The target is the bacterial protein GrpE.

Target sequence: MNEKDNQTTSEPENEQEIIDVNDSGEQPEENETEQPQEEAVENDEIAKLQQEKDETYNRLVRLQAEFDNYKRRTLKEREADRKYKSQDLITELLPAIDNFERALQVEVTEENKSIIDGIMMVYRQLQEALTSQGVEPIKTEGEVFDPNLHHAVMQIEDENMDSNTVVEELQKGYQLKDRVIRPAMVKVNK

Starting minibinder sequence: PPDDDEDEDEDEREDEDDDEEYRRLARMVIRILKKAMPLLAKLNDPKARRAAFQFRRTLRRLERYL

Here is the predicted structure of the unmutated complex.
């Protein structure tokens, strides 16, 4: 290993294997100086390319990490949008469903029994469609009052009943999956 | 490890499936409301008429989206 080839260049040991010209004879033409200069230029170009490769690789890794973070955030946002896509439709339907339920409270007669039976069947189909989307009525009577689920519009004091208990449902509440769309309006025992 | 085309294809298919599920629900609700309105009309009850009116409004909105 002569001074012209390697000792002044710390990189060539790893890369000289590819570029090392074994024609290092001590009896060179006047072009021998040109060989070491050509090897040094060639090694410098290889070192530049390796540095560019490493820099490009590091940028790729960084970009990939940034893309993975964006992808994960975007998937979470899409999942939330999908999860609650029906909320506006269901919120619009709730007052109509309330009136539907009130209409079913009419007195059943021999004249209207067939019509009421038909309406009850349609009502059941509507509830099943809501359930298929993850819409469930909020449980009320007999439950412990929960201000996240219930809205107390009346309070009574009955020592024969447990405190903080929902006594009666006055208006159905609904939740879409784990989001309360409308709290249940209830009467609570203090 | 780089992302591949399979991940993108799965995301597009899931979004299309979710949109179709929403439209399927909307069509089902339209069908149900159309059954309910004439039955509610036959009751001759003010609460039934109010429900039918509200259902008609919702039905018009759904049909515009589809």
């Amino acid at each position: 290993m002569n001074e012209k080839d390697n000792q002044t260049t710390s990189e060539p040991e790893n890369e000289q294997e590819i570029i090392d010209v074994n024609d290092s004879g001590e009896q060179p033409e006047e072009n021998e100086t040109e060989q070491p200069q050509e090897e040094a230029v060639e090694n410098d170009e290889i070192a530049k390319l390796q540095q560019e490769k490493d820099e490009t690789y590091n940028r790729l890794v960084r970009l990939q990490a940034e893309f993975d973070n964006y992808k994960r955030r975007t998937l979470k946002e899409r999942e939330a949008d999908r999860k609650y896509k029906s909320q506006d439709l269901i919120t619009e339907l709730l007052p109509a469903i309330d009136n539907f339920e009130r209409a079913l409270q009419v007195e059943v007669t021999e004249e209207n029994k067939s019509i009421i039976d038909g309406i009850m069947m349609v009502y059941r189909q509507l509830q099943e469609a809501l359930t298929s989307q993850g819409v469930e009525p909020i449980k009320t009577e007999g439950e412990v009052f929960d201000p996240n689920l219930h809205h107390a519009v009346m309070q009574i004091e009955d020592e024969n009943m447990d405190s903080n208990t929902v006594v009666e449902e006055l208006q159905k509440g609904y939740q879409l999956k784990d989001r309360v769309i409308r709290p249940a309006m209830v009467k609570v025992n203090k | 490890p780089p992302d591949d085309d399979e991940d993108e294809d799965e995301d597009e298919r899931e979004d299309e499936d979710d949109d179709e599920e929403y439209r399927r629900l909307a069509r089902m609700v339209i069908r149900i409301l159309k059954k309910a309105m004439p039955l509610l009309a036959k009751l001759n009850d003010p609460k039934a008429r109010r429900a039918a009116f509200q259902f008609r409004r919702t039905l018009r909105r759904l049909e515009r989206y589809l």

All structures and effects on binding described here are computational predictions, not measurements.

The first mutant carries K47Q in the binder's second helix, where Lys47 lies against the target's Arg102 and Ala103. With K47Q, the binder is predicted to hold the target more firmly than the starting design does. Gln47 keeps both neighbors, and the binder's Ala51 and Phe55 gain contacts with the target's Phe100 and Leu93, respectively. Removing a positive charge beside Arg102 probably relieves repulsion. This mutant becomes the reference, the design on which further substitutions are made and against which they are judged.

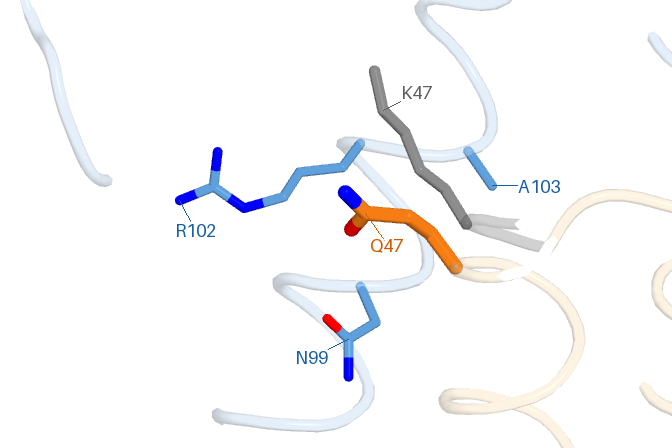
K47Q near the target's Asn99, Arg102 and Ala103, with the old side chain in gray, the new one in orange and target residues in blue. Each close-up shows one of several predicted models, with close polar atoms joined by dashes; the text follows the consensus of the predictions, so the two can differ.

The next mutant combines M28I, L39V, L43M and L62V. On the target, Met28 touches Ala129, Leu39 covers Gly118 and Ile119, Leu43 meets Ala103, Ile116 and Ile119, and Leu62 rests on Leu89. If these substitutions are made, the binder is expected to bind far worse. The model cannot place it reliably, so there are no new contacts to interpret. Reshaping several hydrophobic contacts at once may spoil the fit, but no single substitution can be blamed.

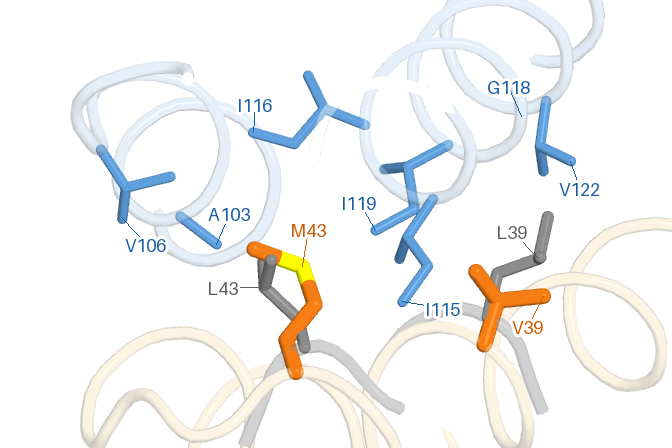
L43M and L39V, with target residues including Ala103, Ile116, Gly118 and Ile119.

K35R and A51K alter one residue in each helix. Lys35 touches the target's Val122 and hydrogen-bonds to Gln125, while Ala51 sits against Asn99 and Phe100. With this pair, predicted binding falls far below the reference. The binder shifts position: Arg35 keeps the hydrogen bond, but Lys51 loses the target's Phe100, and Gln47 leaves Arg102 and Ala103. A long, charged lysine may not fit where alanine lay, although the pair does not isolate that effect.

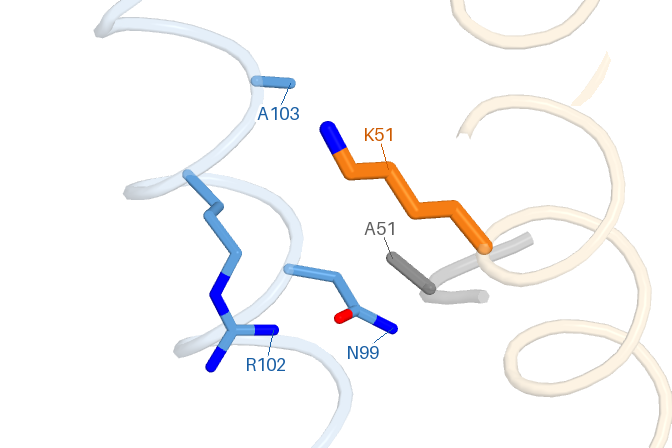
A51K near the target's Asn99, Arg102 and Ala103, with the old binder superimposed on the new pose.

M28Y replaces the methionine on the target's Ala129, and R61G removes an arginine that forms a salt bridge with the target's Glu92. With both, computed binding holds steady. Tyr28 still covers Ala129, whereas Gly61 only grazes Glu92. The salt bridge appears dispensable, unless gains elsewhere mask its loss. The reference is unchanged.

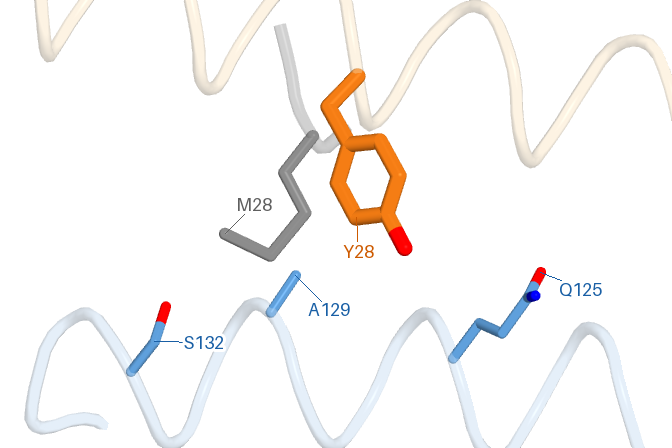
M28Y beside the target's Gln125, Ala129 and Ser132.

K42M and Q54L exchange polar side chains for nonpolar ones. Lys42 lies on the target's Ile115, and Gln54 touches Pro95 and Ala96 while hydrogen-bonding to Asn99 and the Ala96 backbone. The modelled binder holds the target about as firmly as the reference, which is retained. Met42 and Leu54 preserve the nonpolar contacts, but the hydrogen bonds disappear. Greasier surfaces may offset that loss, or the bonds may contribute little.

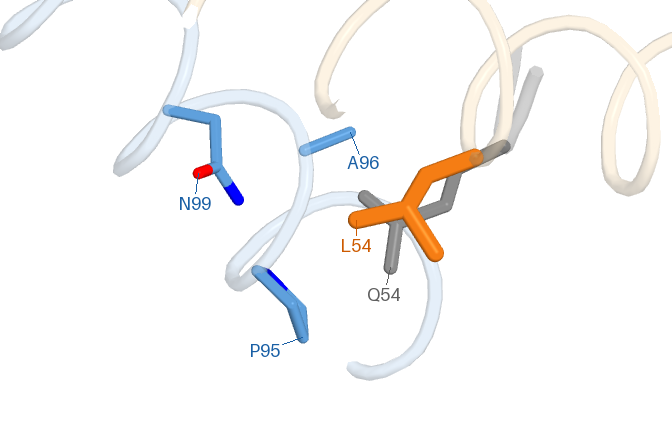
Q54L beside the target's Pro95, Ala96 and Asn99.

E21N, L25Y, K35E and L39I all fall in the first helix. Glu21 brushes the target's Gln133, Leu25 contacts Leu89 and Gln133, Lys35 meets Val122 and Gln125, and Leu39 covers Gly118 and Ile119. If all four are made, the binder is predicted to bind worse. Tyr25 reaches additional target residues, Ser86 and Ala129, and Ile39 keeps its partners, but Asn21 has no lasting contact and Glu35 loses the hydrogen bond to Gln125. The charge reversal is one possible cause among several; a broader footprint at position 25 is evidently not enough.

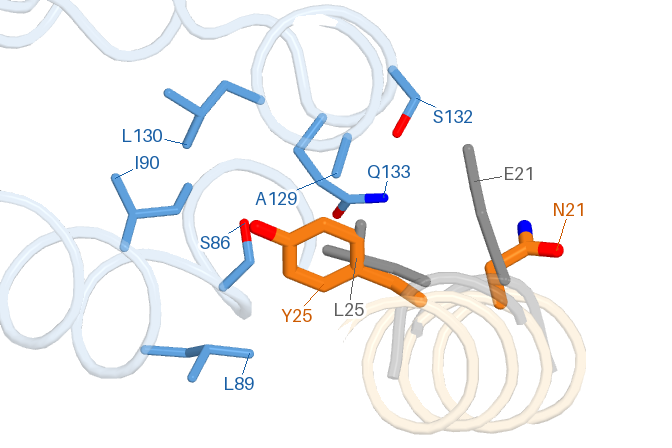
L25Y and E21N, with target residues including Ser86, Leu89, Ala129 and Gln133.

Another mutant combines D3L, Y22F, V29I and F55I. Asp3, in the N-terminal loop, has no regular partner. Tyr22 rests on the target's Lys85 and Ser86, Val29 just reaches Leu93, and Phe55 spans Leu93, Ala96 and Phe100. Predicted binding rises relative to the reference. Leu3 finds the target's Phe67, Phe22 adds Leu89, and Ile29 settles on Leu93, while Ile55 retains only Phe100. The binder's Leu33 also meets Leu93. Better coverage of hydrophobic side chains plausibly explains the gain, though the credit belongs to the set. All four are carried into the new reference.

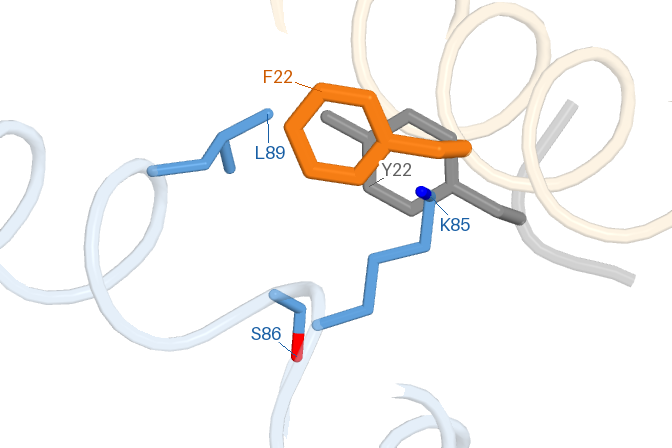
Y22F beside the target's Lys85, Ser86 and Leu89.

L3M and L62A change the leucines that contact the target's Phe67 and Leu89, respectively. With these substitutions, predicted binding weakens. Met3 makes no sustained contact, and Ala62 scarcely reaches Leu89. The hydrogen bond from the binder's Lys35 to the target's Gln125 also goes. Lost hydrophobic contact at either position, or both, could account for the decline.

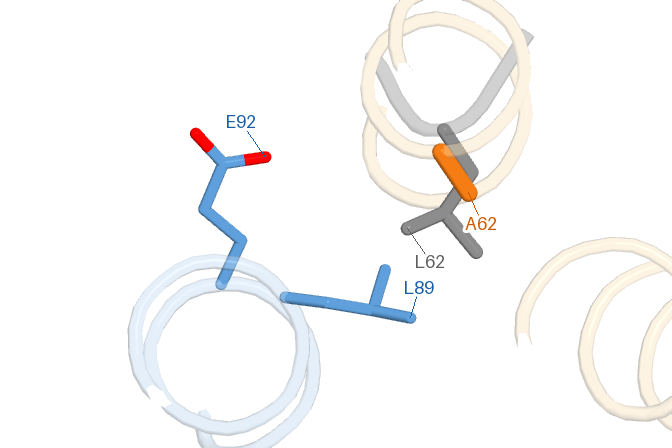
L62A beside the target's Leu89 and Glu92.

Q54N shortens a side chain lying across the target's Pro95, Ala96 and Asn99. With Q54N, the binder is expected to hold the target about as firmly, and the reference stays. Asn54 gives up Pro95 and Ala96 but hydrogen-bonds to Asn99. Together with the Leu54 mutant, this suggests that the position accepts either polar or nonpolar contact.

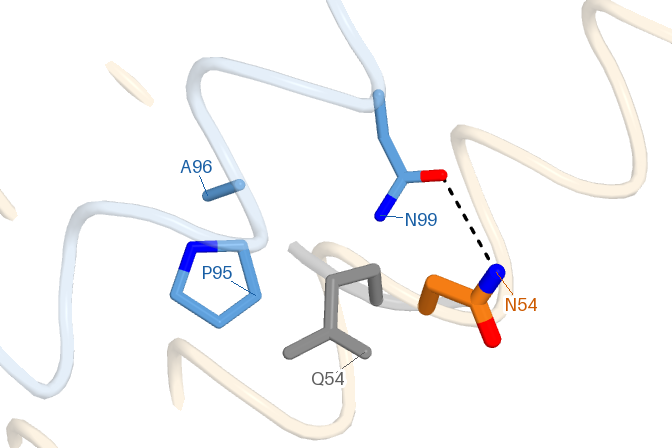
Q54N beside the target's Pro95, Ala96 and Asn99.

M28L, K35R, R61I and L62I come next. The original residues contact the target's Ala129, Gln125, Glu92 and Leu89, in that order. If these substitutions are made, the binder is predicted to bind about equally well, so they are not adopted. Leu28 largely withdraws from Ala129, Arg35 maintains the hydrogen bond to Gln125, and both isoleucines keep their predecessors' partners. The tolerance of K35R here points to A51K as the likelier cause of the earlier large drop, although the reference has since changed.

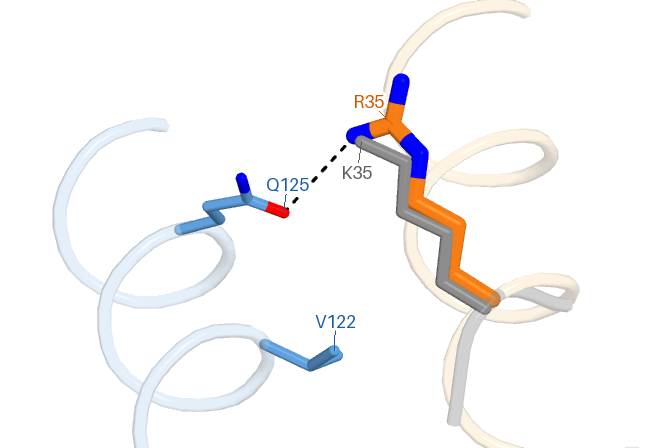
K35R beside the target's Val122 and Gln125.

R50M replaces a second-helix arginine that makes only glancing contact with the target's Asn99. Computed binding is level with the reference, which stands. Met50 is just as peripheral, and a nonpolar side chain presumably offers little when it has so little surface to bury.

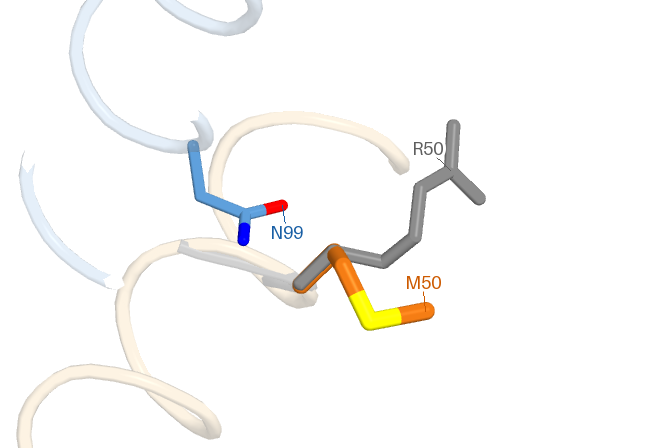
R50M beside the target's Asn99.

I32T, L39V, Q47M and L62F sample both helices. Ile32 lies on the target's Gln125 and Leu126, Leu39 on Gly118 and Ile119, Gln47 on Arg102, and Leu62 on Leu89. With this set, predicted binding holds steady and the reference is kept. Every partner is preserved, and Thr32 adds the target's Val122, Val39 adds Ile115, and Phe62 adds Glu92. Met47, like glutamine, is uncharged, which fits the idea that avoiding repulsion matters there. L39V, also present in the mutant that could not be placed, is tolerated in this setting.

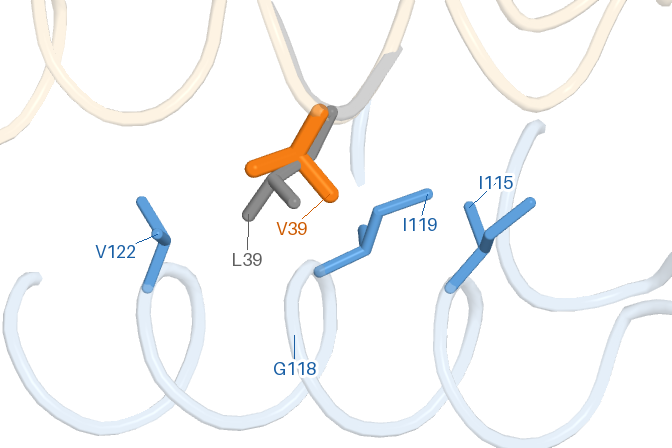
L39V with the target's Ile115, Gly118, Ile119 and Val122.

L33G removes a first-helix side chain that rests on the target's Leu93. With L33G, the binder is predicted to hold the target far less firmly. Gly33 has no stable partner, and the binder's Asp11 and Tyr65 lose contact with the target's Arg78 and Leu89, respectively. Glycine probably both leaves a gap in the hydrophobic interface and destabilizes the helix. Because the substitution stands alone, the loss can be assigned to this position.

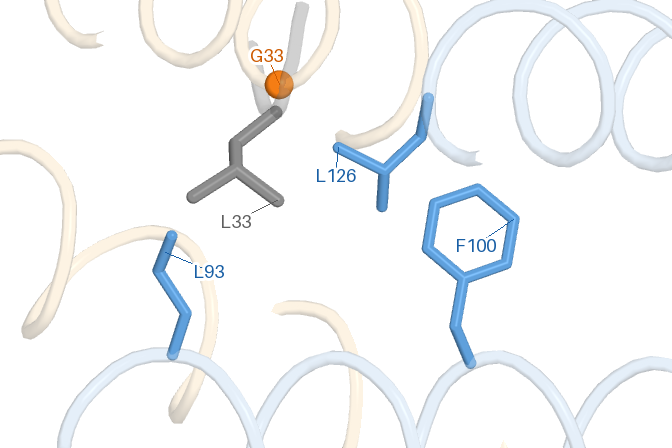
L33G with the target's Leu93, Phe100 and Leu126.

F22I, L25F, I32M and A36H run along the first helix. On the target, Phe22 covers Lys85, Ser86 and Leu89, Leu25 touches Gln133, Ile32 meets Gln125 and Leu126, and Ala36 faces Phe100. If they are made together, the binder is expected to bind about equally well, leaving the reference in place. Ile22 keeps only Lys85, while Phe25 spreads onto Leu89, Ile90 and Ala129. Met32 retains its partners, and His36 contacts Val122 in place of Phe100. The larger residue at 25 may compensate for the smaller one at 22.

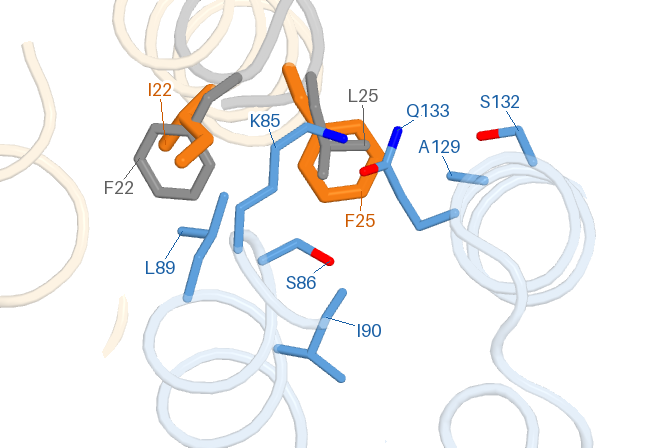
L25F and F22I, with target residues including Lys85, Leu89, Ile90, Ala129 and Gln133.

D7T replaces an aspartate, early in the first helix, that forms a salt bridge with the target's Lys71. Predicted binding is essentially unchanged, and so is the reference. Thr7 makes no persistent contact. The lost ion pair seems to be worth little, as is common when water competes for both charges.

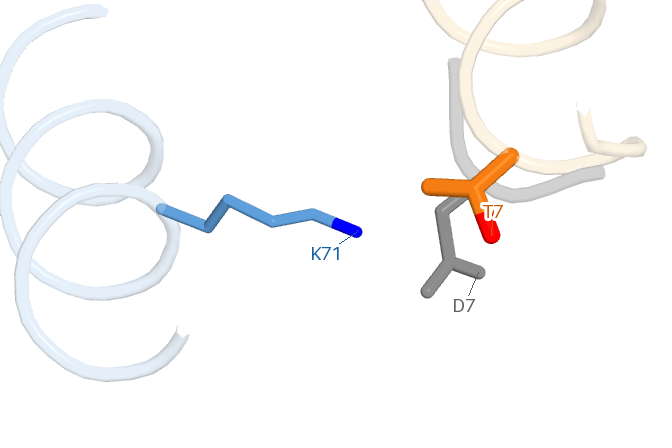
D7T beside the target's Lys71.

I32T is now paired with L62W. Ile32 contacts the target's Gln125 and Leu126, and Leu62 contacts Leu89. With this pair, modelled binding weakens sharply. Thr32 adds Val122 as before, and Trp62 reaches Leu93 as well as Leu89, but the distant salt bridges from the binder's Asp11 and Glu14 to the target's Arg78 and Arg82 are lost. Since I32T was tolerated in a mutant carrying Phe62, tryptophan is the stronger suspect. Its bulk may disturb how the helices sit on the target.

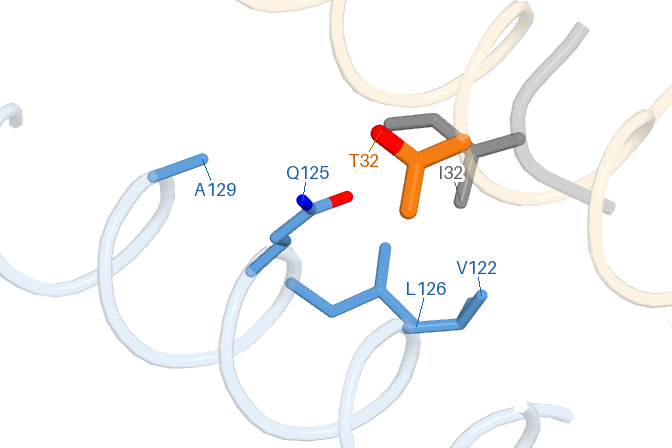
I32T with the target's Val122, Gln125, Leu126 and Ala129.

F22L and I32S each reduce a first-helix side chain. Phe22 covers the target's Lys85, Ser86 and Leu89, and Ile32 lies against Gln125 and Leu126. With both, the binder is predicted to hold the target more firmly. Leu22 keeps all its partners, and Ser32 hydrogen-bonds to Gln125 in place of the binder's Lys35. The binder's Leu25, Leu33 and Ala36 gain contacts with the target's Leu89, Phe100 and Val122, respectively. Smaller side chains may let the helix seat more closely, though their separate contributions are unknown. Both substitutions are kept.

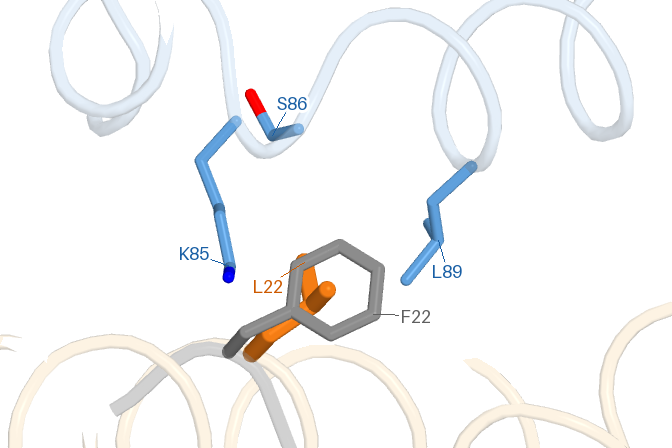
F22L beside the target's Lys85, Ser86 and Leu89.

This mutant is the best design overall, with a confidently modelled interface and predicted binding far better than at the start. It differs from the starting sequence by D3L, Y22L, V29I, I32S, K47Q and F55I.

Final sequence: PPLDDEDEDEDEREDEDDDEELRRLARMIIRSLKKAMPLLAKLNDPQARRAAFQIRRTLRRLERYL

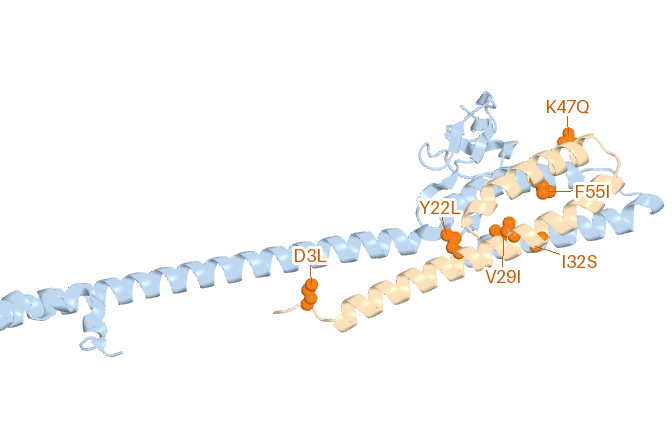
The final complex, with the target in pale blue, the binder in pale orange and the side chains that differ from the start as orange spheres.

The predictions favor a binder that covers GrpE's hydrophobic surface with medium-sized nonpolar side chains. Leu33 has the clearest support, and in the final design it touches the target's Leu93, Phe100 and Leu126. Around it, the binder's Ile29 and Ile55 meet Leu93 and Phe100, while Leu22, Leu25 and Leu62 surround the target's Leu89. Position 62 accepts leucine, isoleucine or phenylalanine in the combinations tried. Further along, the binder's Leu39, Leu40 and Leu43 cover the target's Ile119, and at the opposite end Leu3 reaches Phe67.

At the polar margins, the predictions favor an uncharged residue at binder position 47, beside the target's Arg102, and are consistent with a small hydrogen-bonding residue at 32, facing Gln125. Acidic residues at binder positions 11, 14 and 19 pair with the target's Arg78, Arg82 and Lys85, although none is tested directly. Positions 7, 28, 50, 54 and 61 appear permissive.

The clearest thing to avoid is glycine at 33. Lysine at 51 and tryptophan at 62 are also likely liabilities, and glutamate at 35 and alanine at 62 deserve caution, although each appears only alongside other substitutions. Extra bulk or extra contacts alone do not improve predicted binding; this target appears to reward side chains that fill its hydrophobic surface while letting both binder helices lie close.